Engineer: The target is a sialate O-acetylesterase domain-containing protein: MAGFLWWQGDKDRYNAAHSAMYGKNLVQLFKALRKEFNAPKAKMVVATLGQTDKDEATGNEKMIIDGMFAFGKAYPGEAAVVYTHPLSMGSSSNAHYGGNAKTYMNVGLGMGAAMVELLKGAK

The starting design is a 68-residue minibinder: QTLADEKDIKEIIRKAKAMIKKRGLEDKDVTVYAIVDGNVEAVDSPEKAPEGLHLAGGFSPEILKKLQ

Predicted starting complex, target first:
């Protein structure tokens, strides 16, 4: 087990309490995944929600993206965050970006590059 | 799928293990898990890690390699 790629958070933004805990729950998820898969060195890449502009976000969306960035900062060399707003087009994440295949390609390429860099650093 | 509490975390892990079993893989054969909007994908080698990342939109392994 080399790592985990995570791109989720859209449903959490409908609840302030869930949004506020998102970063802490990412830490718990990362630890649980490493434990349950017997992978204490596994890396984790988190992609932000594509509709969330880090410079304009407010409320629940801001709490989620801030939690994601805080998670990445807490685990240097072990976790990374990919900011996907510049990679996204079409529509919001709950509308699956209007079925925009280029958005999914761009996000996946970004997450893959980040995972490769984490795995190179672990050697 | 939310990431709200330990119940959600346990469900995510259950889904991940179910997907490995469904694909006929063992935990030791899996290099990378991709968890996209509550869906779990698995790859069986480090060289295929970029391939696992086309899960959300149908990325080709060759596109991923060109970015490296």
């Amino acid at each position: 087990m080399a790592g985990f790629l995570w791109w989720q958070g859209d449903k959490d933004r409908y609840n302030a309490a869930h949004s506020a805990m998102y970063g802490k729950n990412l830490v718990q998820l990362f630890k649980a995944l490493r434990k349950e898969f017997n992978a204490p060195k596994a890396k984790m890449v988190v992609a932000t929600l594509g509709q969330t502009d880090k410079d304009e976000a407010t409320g629940n969306e801001k709490m989620i993206i801030d939690g994601m960035f805080a998670f990445g900062k807490a685990y240097p060399g072990e976790a990374a965050v990919v900011y996907t707003h510049p990679l996204s087009m079409g529509s919001s994440s709950n509308a699956h970006y209007g079925g925009n295949a280029k958005t999914y390609m761009n996000v996946g390429l970004g997450m893959g590059a980040a995972m490769v860099e984490l795995l190179k650093g672990a050697k | 799928q939310t990431l709200a509490d330990e119940k959600d975390i346990k469900e995510i892990i259950r889904k991940a293990k179910a997907m490995i079993k469904k694909r006929g893989l063992e935990d030791k054969d899996v290099t990378v898990y991709a968890i996209v909007d509550g869906n779990v994908e698995a790859v069986d080698s480090p060289e295929k890690a970029p391939e696992g990342l086309h899960l959300a939109g149908g990325f080709s392994p060759e596109i991923l390699k060109k970015l490296q």

How does it sit?

Analyst: All structures and binding effects here are predicted, not measured. The binder's Leu3 nestles among target Trp6, Tyr22, Asn25, Leu26 and Leu29. Its first helix lies along target Gln28 to Phe37, and its strand pairs with the target backbone from Gly3 to Trp7.

Engineer: Does replacing binder Leu3 with Lys leave affinity intact?

Analyst: No, predicted affinity drops, so the start remains the running best. The variant cannot be placed reliably, but a charge probably suits leucine's largely hydrophobic pocket poorly.

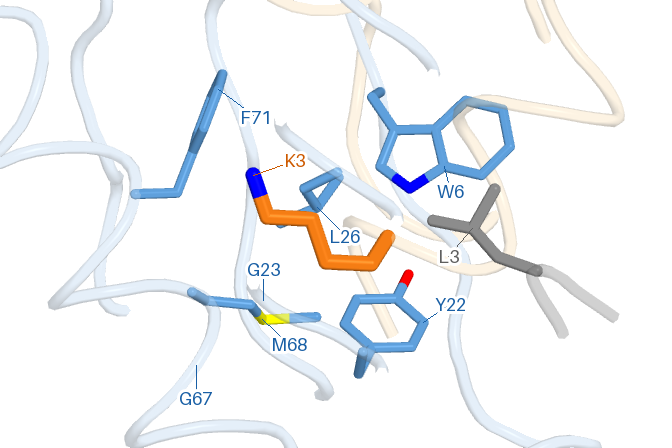
Leu3 to Lys is overlaid on the earlier pose, old side chain gray and new orange, with target residues including Trp6, Tyr22 and Leu26 in blue. Only one of the repeated predictions is pictured each time, with dashes for its possible hydrogen bonds; the text goes by what most predictions agree on, which may be fewer bonds.

Engineer: Does Thr31 to Tyr reduce binding?

Analyst: No, predicted binding increases greatly, and the replacement is kept. This loop residue trades backbone hydrogen bonds with target Ala2 and Gly3 for packing against them and Leu5, Met115 and Leu119. The pose also shifts, so the gain may reflect rearrangement as much as the ring itself.

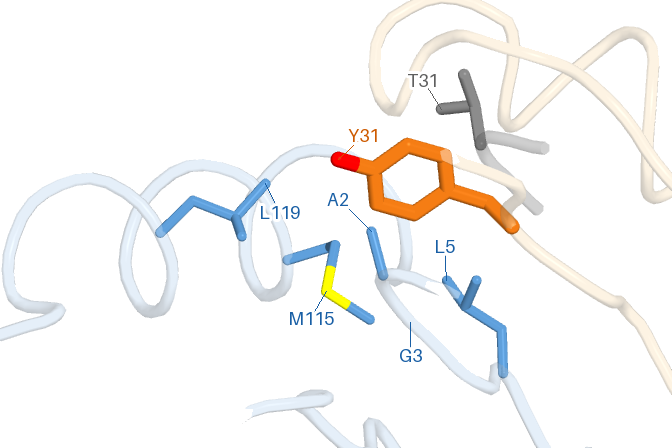
Thr31 to Tyr, with the old binder overlaid on the new pose, near target Leu5, Met115 and Leu119.

Engineer: With Tyr33 to Val, is binding tightened or loosened?

Analyst: Tightened, by the look of the prediction, and it carries forward. Both residues touch target Leu5, and some packing elsewhere is lost, so contacts don't explain it. Valine's preference for strands may help.

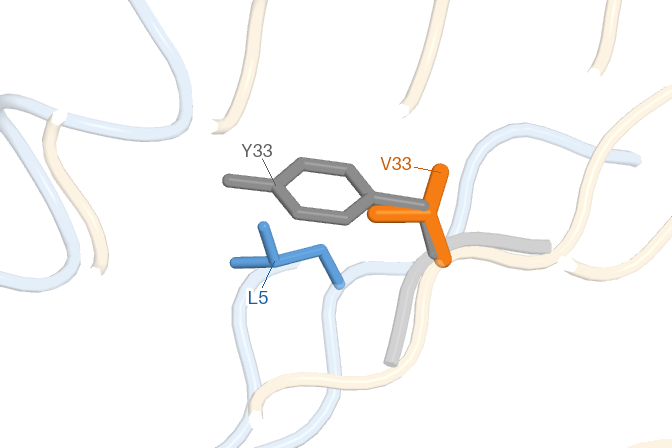
Tyr33 to Val beside target Leu5.

Engineer: Rate Asp37 to Gln with Leu53 to Trp as positive, negative or null for affinity.

Analyst: Strongly negative, as modelled, so neither stays. Loop residue Gln37 gains hydrogen bonds to target Trp7, but position 53, in the second helix, loses its hold on target Trp7, Val107 and Met111. Tryptophan may be too bulky, though the effects aren't separated.

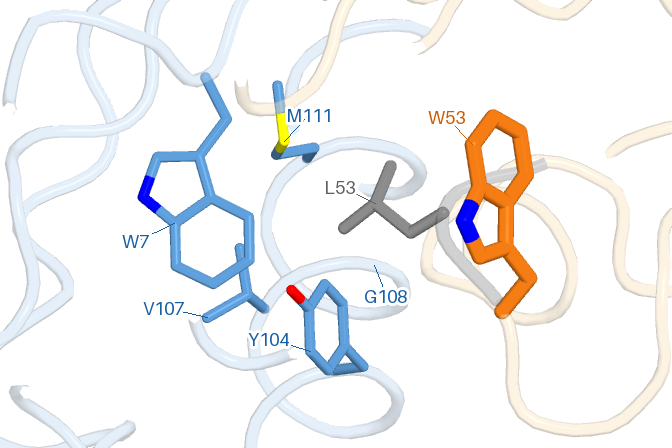
Leu53 to Trp near target Trp7, Val107 and Met111.

Engineer: Do Asp29 to Glu and Leu64 to Phe leave affinity intact?

Analyst: Predicted affinity actually increases, and both join the running best. Loop position 29 only grazes the target either way, while 64, in the third helix, still meets target Met105. An aromatic ring may suit that methionine, but either replacement could be responsible.

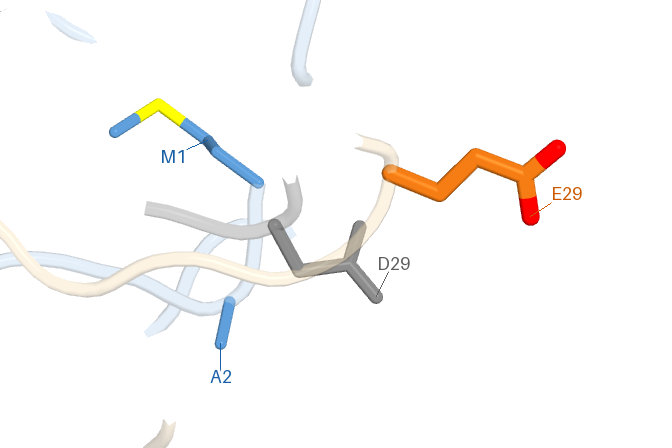
Asp29 to Glu near target Met1 and Ala2.

Engineer: Do Thr2 to Ser and Phe59 to Ile reduce binding?

Analyst: Yes, computed binding falls, and both are dropped. Each loop residue shrinks: position 2 loses target Asp12, and 59 loses target Asn100 while retaining Ala101 and Tyr104. Either loss could matter.

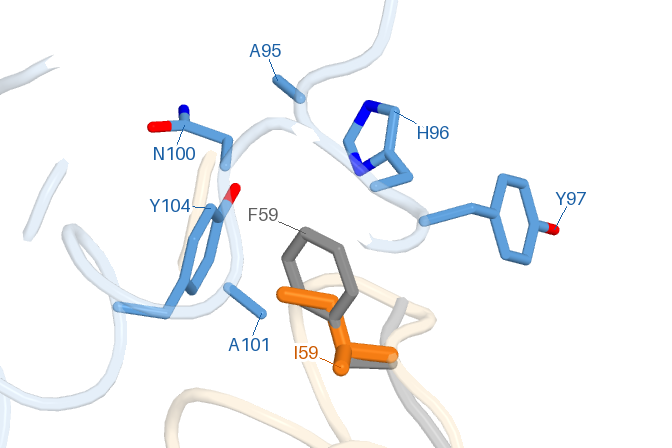
Phe59 to Ile near target Asn100, Ala101 and Tyr104.

Engineer: With Ala4 to Ser and Val32 to Ile, is binding tightened or loosened?

Analyst: Loosened in the prediction, so the running best stands. On the strand, Ile32 reaches beyond target Leu5 to Ala2, Gly3 and Met115, but loop position 4 loses its backbone hydrogen bond to target Asn25. The extra packing may not compensate.

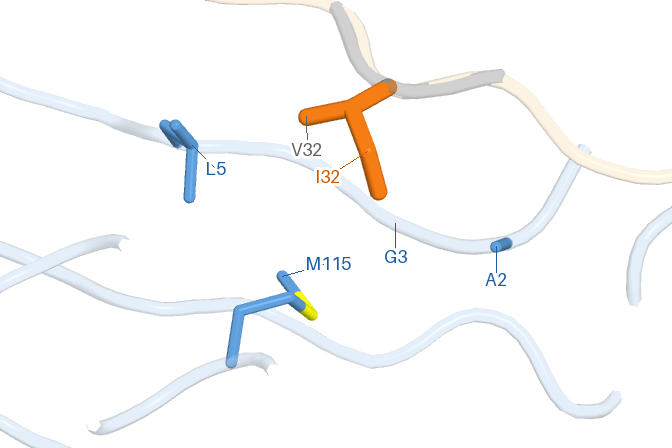
Val32 to Ile near target Ala2, Gly3, Leu5 and Met115.

Engineer: How would you rate Thr2 to Lys with Gly57 to Tyr?

Analyst: Strongly negative for predicted affinity, and neither is kept. Lys2 exchanges target Asp12 for His18 and puts a positive charge beside target Lys11. Tyr57 rests against target Tyr104, which glycine hardly reaches. Charge repulsion or crowding at the second helix could be the cause.

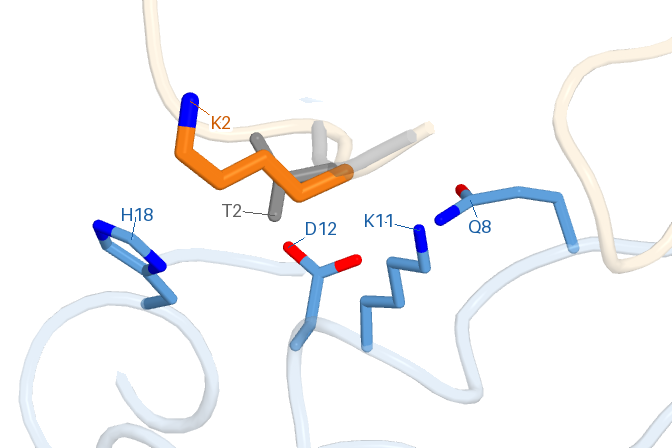
Thr2 to Lys near target Lys11, Asp12 and His18.

Engineer: Do Val30 to Asp and Tyr31 to Thr leave affinity intact?

Analyst: Modelled affinity actually rises, and both carry forward. Position 30 still just brushes target Ala2. Thr31 keeps the backbone bond Tyr31 now makes to target Ala2, adds one to Gly3 and touches Met1, while binder Glu29 also bonds to target Ala2. Better backbone pairing may make the ring dispensable in this setting.

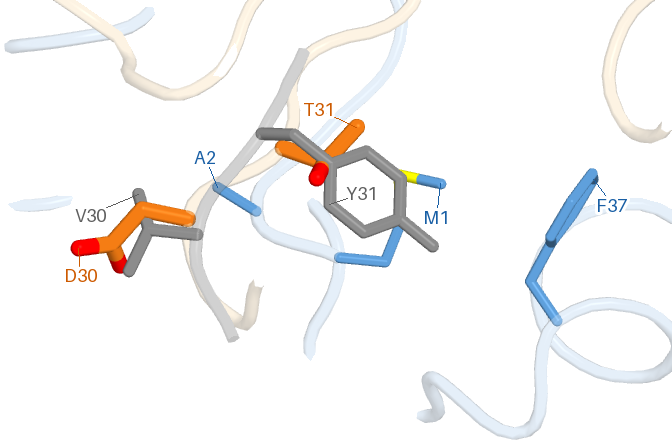
Tyr31 to Thr and Val30 to Asp near target Met1, Ala2 and Phe37.

Engineer: Do Lys17 to Asn and Pro50 to Glu reduce binding?

Analyst: Yes, they are predicted to, so neither stays. In the first helix, a salt bridge to target Glu36 becomes a neutral hydrogen bond. In the second, Glu50 keeps proline's contacts with target Gly108 and Leu109 but brings charge to a nonpolar patch. Both could cost something.

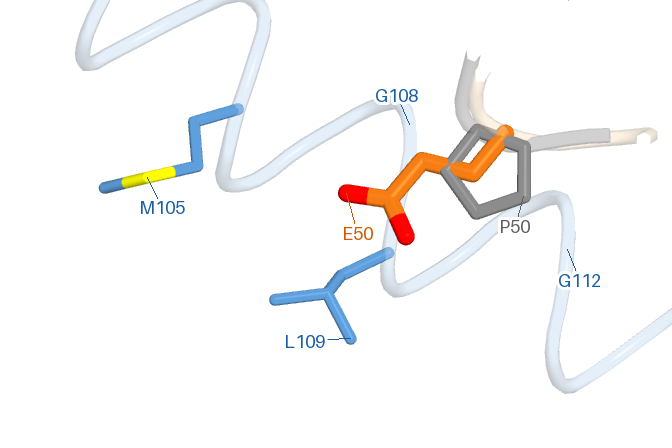
Pro50 to Glu near target Gly108 and Leu109.

Engineer: Does Leu67 to Ala tighten or loosen binding?

Analyst: It loosens computed binding, so leucine stays. This third-helix position keeps target Met105 but loses Ala101, suggesting that leucine's reach matters.

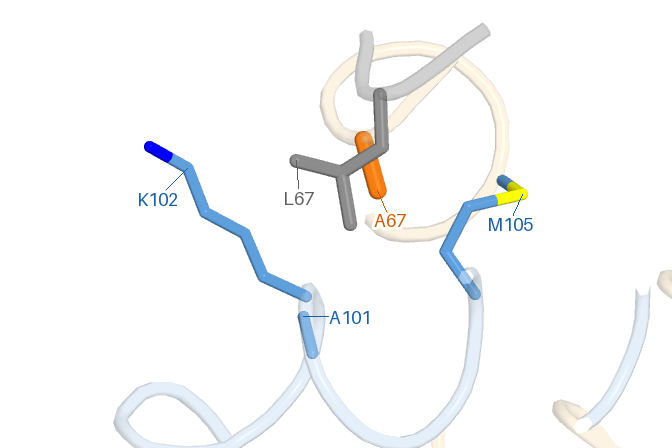
Leu67 to Ala near target Ala101, Lys102 and Met105.

Engineer: Rate Pro50 to Glu with Ile63 to Val.

Analyst: Negative for expected affinity, and the pair is set aside. Contacts don't explain it: position 50 keeps its partners, and 63, in the third helix, still skims target Ala101. Glu50 appearing in two losing pairs casts suspicion on it without isolating it.

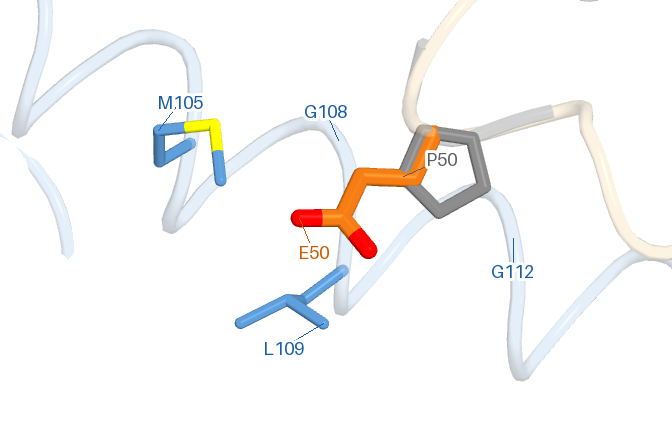
Pro50 to Glu near target Met105, Gly108, Leu109 and Gly112.

Engineer: Do Leu53 to Val and His54 to Phe leave affinity intact?

Analyst: Yes, predicted affinity is about the same, and the running best stands. Val53 loses target Trp7 and Val107 but gains Leu5, while its helical neighbour Phe54 settles against target Ala101, Tyr104 and Met105. Gains and losses may cancel.

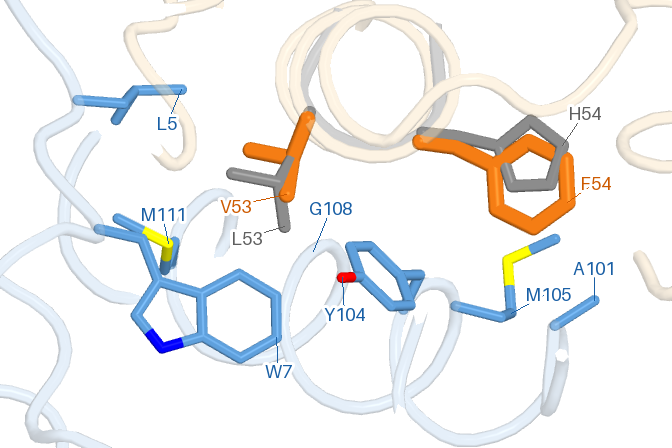
Leu53 to Val and His54 to Phe near target Leu5, Trp7, Tyr104 and Met105.

Engineer: Do Gln1 to Ile and Phe59 to Val reduce binding?

Analyst: Yes, modelled binding weakens, and both are dropped. Ile1 adds packing on target Gln8, but binder Leu3 and Ala4 lose their bonds to target Asn25. Val59, like isoleucine earlier, loses target Asn100. Either site could account for it.

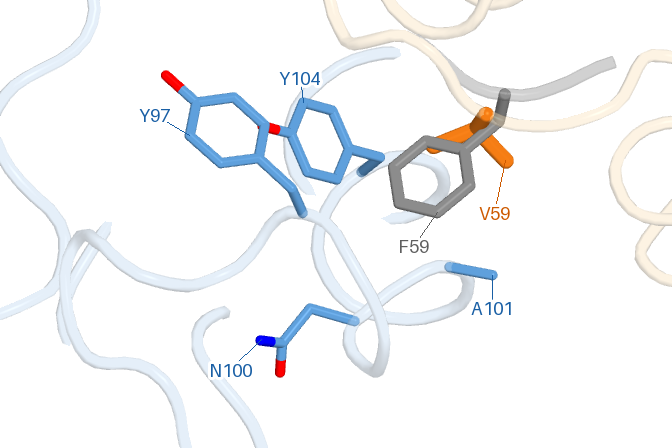
Phe59 to Val near target Asn100, Ala101 and Tyr104.

Engineer: With Ile9 to Val, is binding tightened or loosened?

Analyst: Seemingly neither, as computed, so isoleucine stays. The shorter first-helix residue gives up target Gln28 but retains Leu29, perhaps the more useful contact.

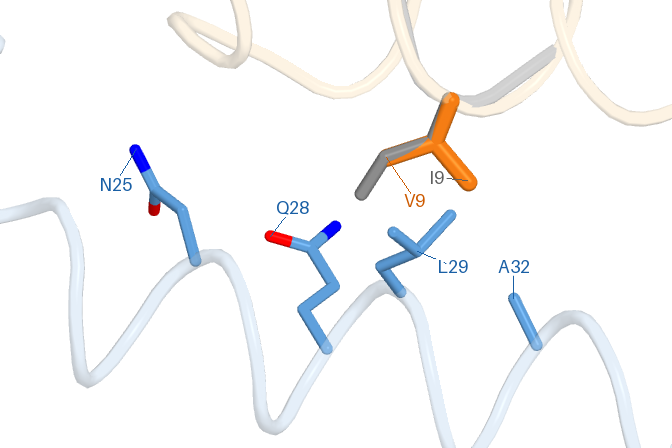
Ile9 to Val near target Gln28 and Leu29.

Engineer: Rate Glu29 to Leu for affinity.

Analyst: Most likely null, by prediction, and glutamate remains. Both bond to target Met1 and Ala2 through the backbone, which plausibly makes the side chain secondary.

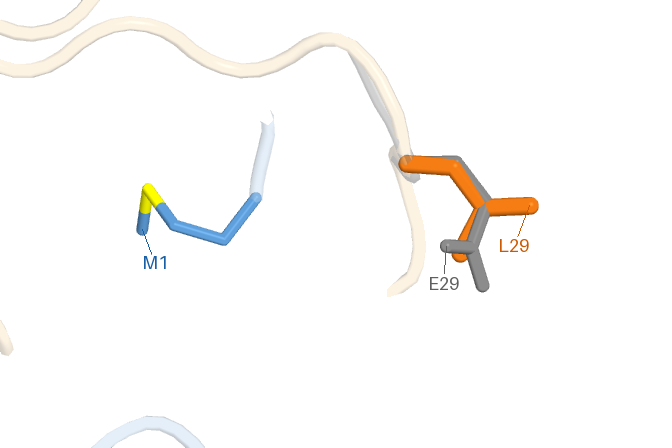
Glu29 to Leu beside target Met1.

Engineer: Do Gln1 to Met and Val36 to Ile leave affinity intact?

Analyst: Yes, expected affinity holds, and this trial leaves the running best unchanged. The binder's Met1 adds packing on target Trp6 and Gln8, and strand residue Ile36 reaches target Tyr104 as well as Trp7, without evident benefit.

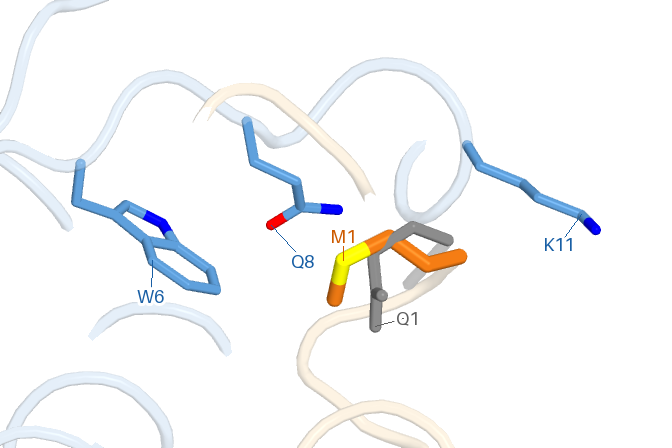
Gln1 to Met near target Trp6, Gln8 and Lys11.

Engineer: Which design is best overall?

Analyst: The one carrying Asp29 to Glu, Val30 to Asp, Tyr33 to Val and Leu64 to Phe. Its interface is confidently modelled, and it is predicted to bind far better than the start: QTLADEKDIKEIIRKAKAMIKKRGLEDKEDTVVAIVDGNVEAVDSPEKAPEGLHLAGGFSPEIFKKLQ

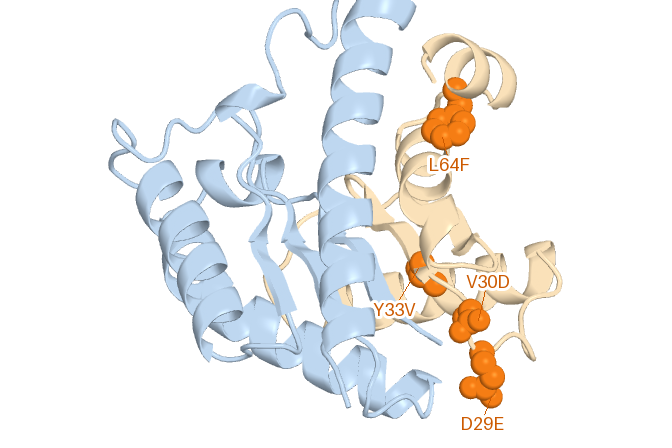
The final complex, with the target pale blue, the binder pale orange and side chains that differ from the start as orange spheres.

Engineer: What does this target want from a binder?

Analyst: The predictions favor backbone pairing between binder positions 29 to 37 and target Met1 to Trp7, with valine preferred to tyrosine at 33. Hydrophobic side chains flank that pairing: binder Leu3 in the pocket by target Trp6, Leu53 against target Met111, Phe59 against target Tyr104, and Phe64 and Leu67 on target Met105. The best design also retains binder Lys17's salt bridge to target Glu36 and the opening loop's bonds to target Asp12 and Asn25.

They disfavor lysine at binder position 3 and trimming Leu67 to alanine. Less certainly, since these replacements come in pairs, they argue against charge at 50, bulky rings at 53 or 57, replacing Thr2 and shrinking Phe59.